# Substitutions in a nanobody against an HMA domain-containing protein

The target is an HMA domain-containing protein from Marinobacterium: MTHEYHFNLVGVSCGGCVKTIETRFAASGEVASAEFDLASKTVIVRTAASSEAIIDLIQDAGYNARLEE

The starting nanobody binder, numbered sequentially along its chain: EVQLVESGGGLVQPGGSLRLSCAASGRLPNEFLIGWYRQAPGKGRELVAGILVDSSSTGYADSVKGRFTISRDNAKNTLYLQMNSLRPEDTAVYYCAFSSDFWTDNSYRITFYWGQGTLVTVSS

The predicted pose of the binder on its target:
Amino acid sequence: MTHEYHFNLVGVSCGGCVKTIETRFAASGEVASAEFDLASKTVIVRTAASSEAIIDLIQDAGYNARLEE
Amino acid sequence: EVQLVESGGGLVQPGGSLRLSCAASGRLPNEFLIGWYRQAPGKGRELVAGILVDSSSTGYADSVKGRFTISRDNAKNTLYLQMNSLRPEDTAVYYCAFSSDFWTDNSYRITFYWGQGTLVTVSS
């Protein structure tokens, strides 16, 4: 079952930050898609994994996230 | 839409070799990471080898370094995984994945495309 989570990001200010998170998402094999908005500092993630698992991936990349919903 | 078809899996003895292929039916705009993943029975999926397209850097899981080689033929739009010195613990379903990232208006989107998998069995 694929979930759609909306997260607020902390400490993300540039494309390089997004690329670091993308690499972690790609390595996990658990993310179907992600859409980052640098102006609002948010990401929409489609995944079968839990929101906590996605937060862990973002933290492993060096950033913080909070689930909006 | 891009479709990915893996081939080259099969049964092989320990110490043997296999070459996996992943044919892509179309070209993704702004390819980011293309790679091979595997999933052993009862385990999670793990990245085995990947190419970061922008920098052409390759990376490998520690468990396969020196034994596996990832390569890509851009003209044929095909990704390869050469697997040498195979071990029973390499037994898994192997998946290829292509990812694309790009800017749309005021957002940055990544999308992952997965193949259906090809089984590799390493046993005596």

All structures and binding outcomes here come from computation rather than experiment.

## Leucine in place of Phe32

How does leucine in place of Phe32 affect the bound state?

It is predicted to destabilise it. In CDR1, Phe32 rests against the target's helical Lys19, Glu22 and Thr23. The variant has no reliable pose, so contacts cannot explain the loss.

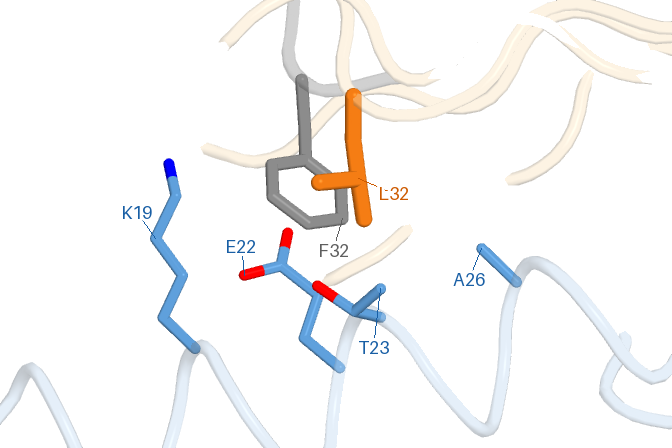
Leucine (orange) in place of Phe32 (gray), with target Lys19, Glu22, Thr23 and Ala26 (blue). Only one of the repeated predictions is pictured each time, with dashes for its possible hydrogen bonds; the discussion ignores those that don't recur across predictions.

## Tryptophan in place of Phe32

Is tryptophan in place of Phe32 deleterious to binding?

Yes, it is predicted to be. The larger ring may fit the target helix poorly, but the variant cannot be placed with confidence.

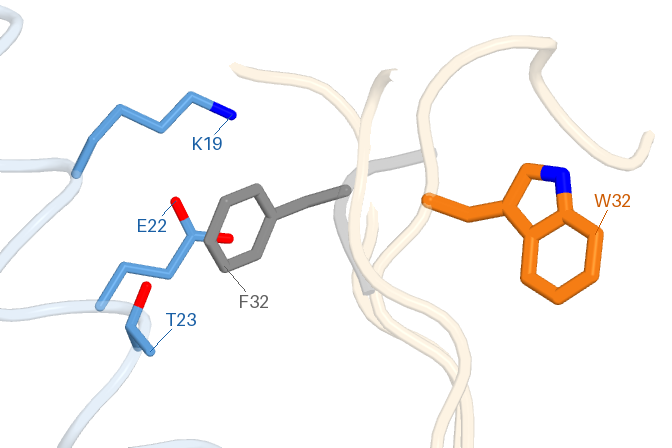
Tryptophan in place of Phe32, with target Lys19, Glu22 and Thr23.

## Lysine in place of Tyr108

Is lysine in place of Tyr108 expected to increase affinity?

No, little change is expected. This CDR3 position trades contacts with target Val18, Lys19 and Phe36 for a salt bridge to Glu22, keeping its backbone bond to Phe36. Losses elsewhere, including binder Asp101's salt bridge, may also offset the gain.

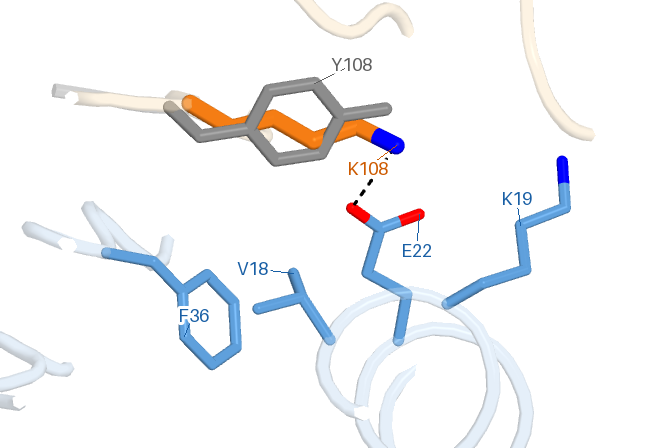
Lysine in place of Tyr108, with target Val18, Lys19, Glu22 and Phe36.

## Lysine in place of Thr104

Does lysine in place of Thr104 make a better binder?

No, it is predicted to be on par with the baseline, still the starting design. In CDR3, threonine only grazes target Glu35, and lysine finds no lasting partner.

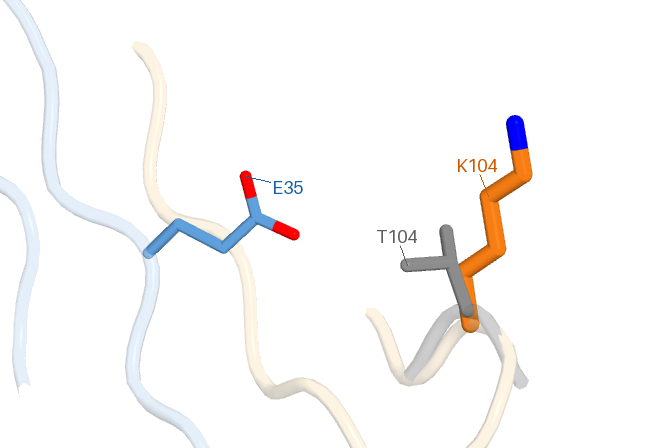
Lysine in place of Thr104, with target Glu35.

## Serine in place of Asp101

Is the variant with serine in place of Asp101 a stronger binder?

Yes, it is predicted to be far stronger, and becomes the baseline. In CDR3, aspartate forms a salt bridge with target Lys19 but sits near the negative Glu22. Neutral serine hydrogen-bonds to Glu22 instead, suggesting that relieving the repulsion outweighs losing the bridge.

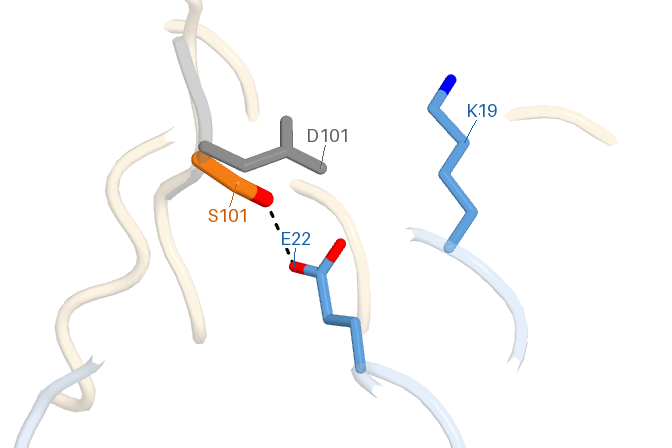
Serine in place of Asp101, with target Lys19 and Glu22.

## Glycine in place of Asn106

What does glycine in place of Asn106 do to the bound state?

Its predicted stability is essentially unaltered, so the baseline stays. This CDR3 position goes from brushing target Phe36, Asp37 and Leu38 to a backbone hydrogen bond with Leu38, without evident benefit.

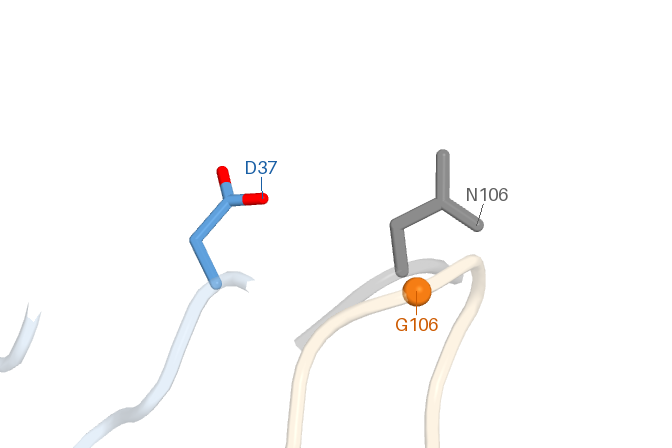
Glycine in place of Asn106, with target Asp37.

## Phenylalanine in place of Leu33

Is phenylalanine in place of Leu33 deleterious to binding?

No, it is predicted to be advantageous and is carried forward. Both CDR1 side chains lie against target Ala26, whose small nonpolar surface a ring may cover better. Binder Phe32 and Phe112 also gain contact with target Lys19 and Phe25, respectively.

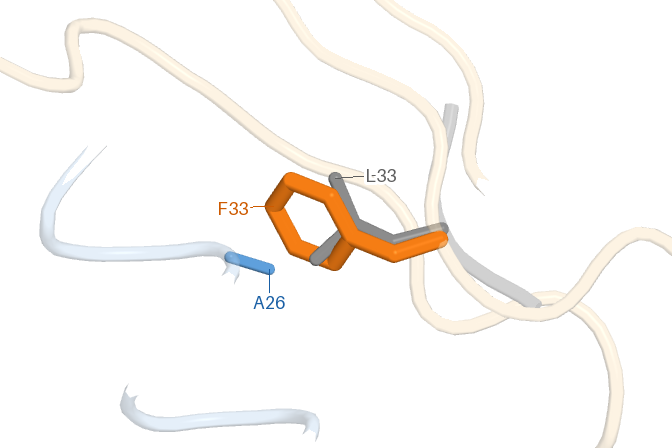
Phenylalanine in place of Leu33, with target Ala26.

## Leucine in place of Ile110

Is leucine in place of Ile110 expected to increase affinity?

No, a large decrease is expected. This CDR3 residue still meets target Glu22 and Ala34 but loses Phe36, and binder Ser101 loses its bond to target Glu22. The side chains are isomers, so shape probably matters.

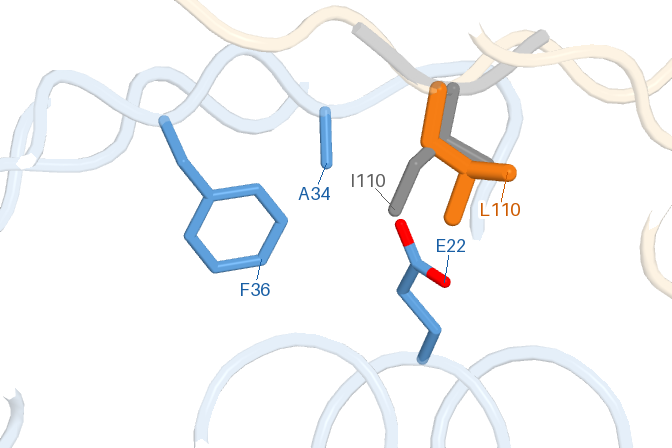
Leucine in place of Ile110, with target Glu22, Ala34 and Phe36.

## Leucine in place of Phe32, beside Phe33

Does leucine in place of Phe32 improve on the current baseline?

No, it makes a much poorer predicted binder. Leucine touches target Glu22 but misses Lys19, which the ring reaches. Binder Ser101 and Trp103 also lose contacts, suggesting that the ring helps seat CDR3.

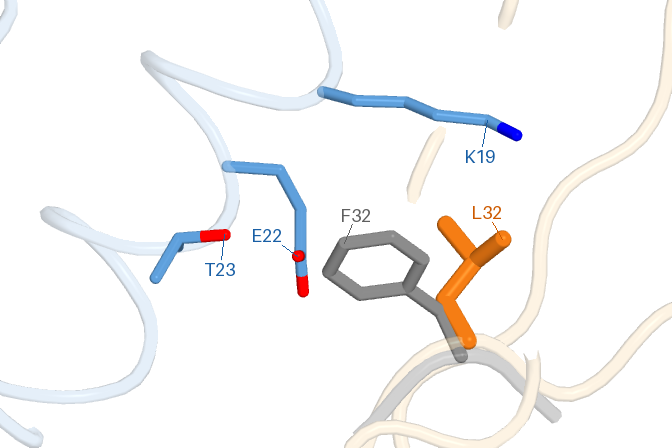
Leucine in place of Phe32, with target Lys19, Glu22 and Thr23.

## Leucine in place of Phe32, arginine in place of Ser100

Is binding stronger with leucine in place of Phe32 and arginine in place of Ser100?

No, it is predicted to be far weaker. Leucine again misses target Lys19, while CDR3 position 100 has no stable contact either way. Leucine alone does comparable harm, leaving arginine's effect unclear.

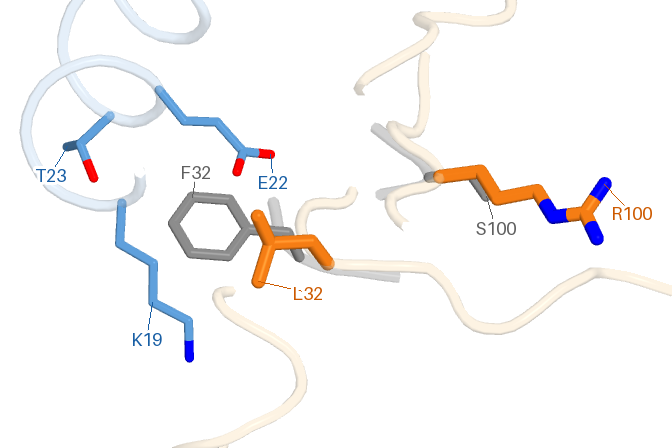
Leucine and arginine in place of Phe32 and Ser100, with target Lys19, Glu22 and Thr23.

## Valine in place of Thr111

How does valine in place of Thr111 affect the bound state?

It is predicted to destabilise it greatly. This CDR3 threonine only skims target Ala32 and Ser33, and the variant yields no dependable pose. The lost hydroxyl may support the loop, but the contacts offer no explanation.

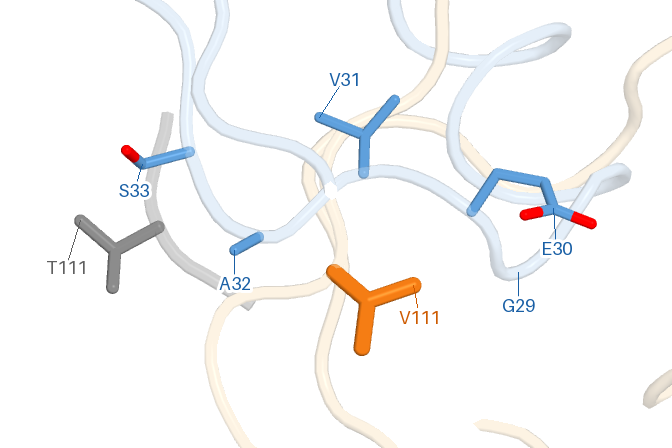
Valine in place of Thr111, overlaid on the baseline's pose, with target Gly29 through Ser33.

## Glutamate in place of Tyr108

Is glutamate in place of Tyr108 deleterious to binding?

Yes, severely so in the prediction. The backbone bond to target Phe36 survives, but tyrosine's packing against Val18, Lys19, Glu22 and Phe36 disappears. A negative charge near target Glu22 replaces a hydrogen bond to it, probably adding repulsion.

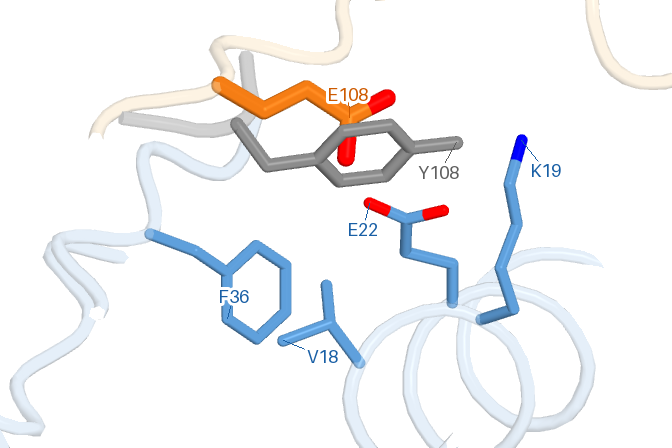
Glutamate in place of Tyr108, with target Val18, Lys19, Glu22 and Phe36.

## Methionine in place of Phe33, histidine in place of Ser99

Should methionine in place of Phe33, with histidine in place of Ser99, increase affinity?

No, a large decrease is expected. Methionine scarcely reaches target Ala26. In CDR3, histidine keeps serine's hydrogen bond to target Glu22 and adds packing, while binder Phe32 loses target Lys19 and Glu22. Neither substitution can be singled out.

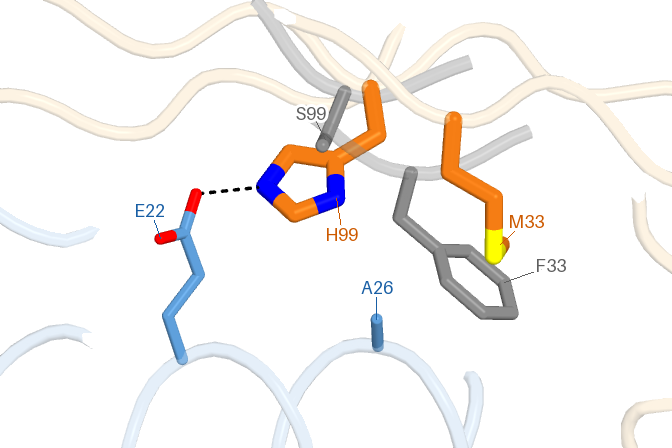
Methionine and histidine in place of Phe33 and Ser99, with target Glu22 and Ala26.

## Tyrosine in place of Phe112

Does tyrosine in place of Phe112 make a better binder?

No, it is predicted to be much poorer. This CDR3 ring nestles among target Phe25, Ala26, Val31 and Ala32. Tyrosine hydrogen-bonds to Ala26's backbone but loses Phe25, suggesting that the hydroxyl unseats the ring from this nonpolar patch.

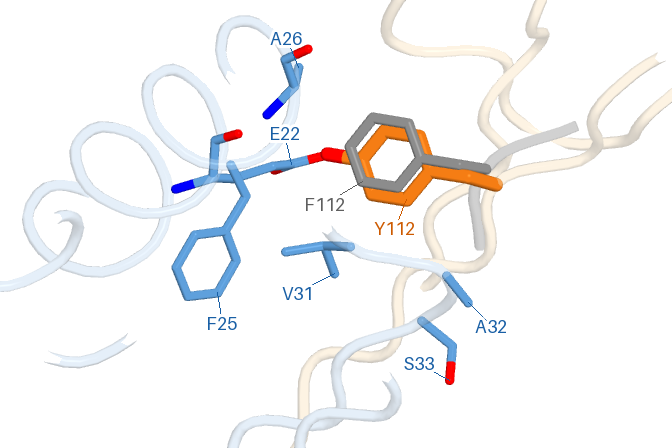
Tyrosine in place of Phe112, with target Phe25, Ala26, Val31 and Ala32.

## Glycine in place of Asn106, isoleucine in place of Ser107

Is binding stronger with glycine in place of Asn106 and isoleucine in place of Ser107?

Yes, it is predicted to be stronger, and both join the baseline. Position 106 bonds to target Leu38's backbone before and after. Isoleucine exchanges serine's hydrogen bonds to target Glu35 and Phe36 for packing against Asp37. Glycine alone is neutral on an earlier baseline, so the gain may come from isoleucine or the pairing.

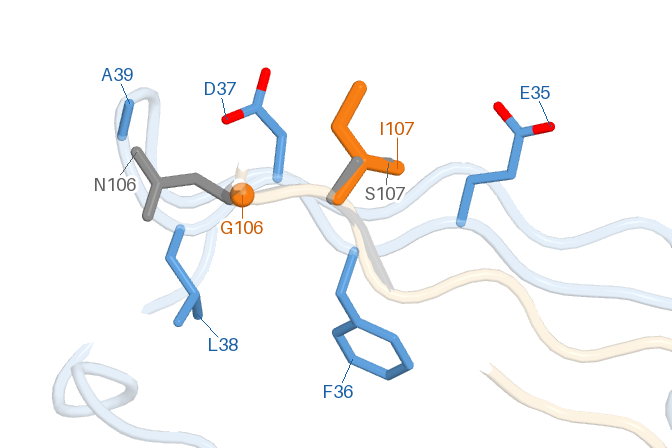
Glycine and isoleucine in place of Asn106 and Ser107, with target Glu35 through Ala39.

## Leucine in place of Phe32, with Gly106 and Ile107 present

How does leucine in place of Phe32 affect the bound state now?

It is predicted to destabilise it greatly. Contact with target Lys19 and Thr23 disappears, as do the hydrogen bonds from binder Ser99 and Ser101 to target Glu22.

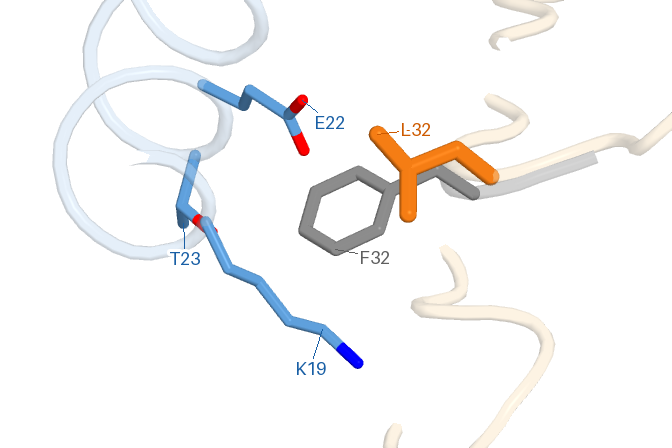
Leucine in place of Phe32, with target Lys19, Glu22 and Thr23.

## Leucine in place of Phe112

Is leucine in place of Phe112 deleterious to binding?

Yes, the predicted harm is large. Leucine keeps the backbone bond to target Ala32 but leans on Gly29, apparently unable to fill the ring's site by Phe25 and Val31.

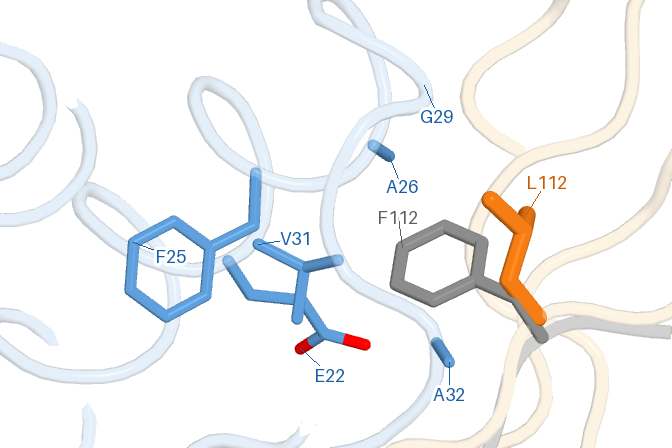
Leucine in place of Phe112, with target Phe25, Ala26, Gly29, Val31 and Ala32.

## Leucine in place of Phe32, glycine in place of Asp105

Should leucine in place of Phe32, with glycine in place of Asp105, increase affinity?

No, a large decrease is expected. Neither residue at CDR3 position 105 consistently meets the target. Leucine again loses target Lys19 and Thr23, which probably accounts for the drop.

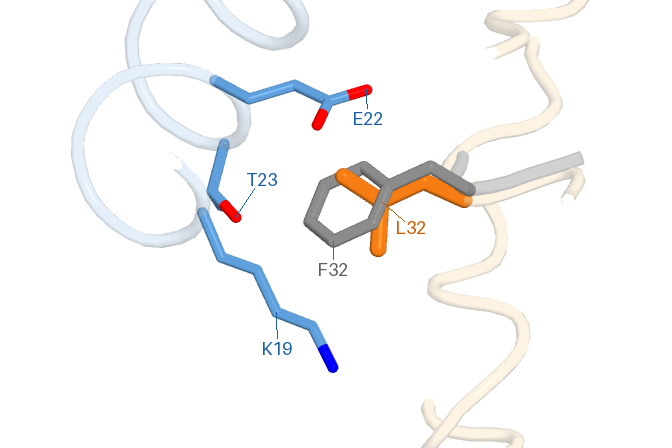
Leucine in place of Phe32, with target Lys19, Glu22 and Thr23.

## Leucine in place of Glu31

Does leucine in place of Glu31 make a better binder?

No, it is predicted to be on par and is not kept. Neither CDR1 side chain holds a target contact, though neighbouring Phe32 loses touch with target Thr23.

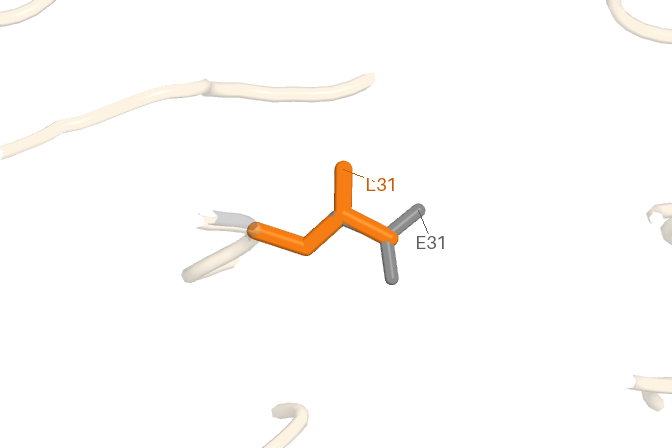
Leucine in place of Glu31, with no target residue close enough to show.

## What does this target want from a binder?

The best design carries Phe33, Ser101, Gly106 and Ile107, and is predicted to bind far better than the start: EVQLVESGGGLVQPGGSLRLSCAASGRLPNEFFIGWYRQAPGKGRELVAGILVDSSSTGYADSVKGRFTISRDNAKNTLYLQMNSLRPEDTAVYYCAFSSSFWTDGIYRITFYWGQGTLVTVSS

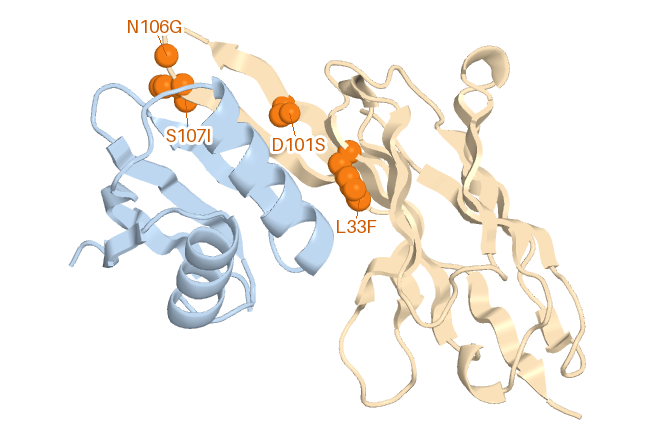
The final complex, with the target pale blue, the binder pale orange and the changed side chains as orange spheres.

The predictions favour a CDR3 whose backbone at positions 106, 108, 110 and 112 pairs with target Leu38, Phe36, Ala34 and Ala32. Gly106 and Ile107 are favoured together. Binder Trp103, the Arg109 salt bridge to target Glu35, and framework Tyr37, Leu47 and Trp114 add contacts that no variant tests.

Around target Glu22, they favour neutral hydrogen-bond donors, as in binder Ser99, Ser101 and Tyr108. Lysine is tolerated at 108 in the starting design, whereas acidic side chains at 101 or 108 are best avoided.

For packing, they favour phenylalanine at binder positions 32, 33 and 112 and isoleucine at 110. Even conservative substitutions carry a predicted cost: leucine at any of these positions, tryptophan at 32, tyrosine at 112, or valine in place of Thr111.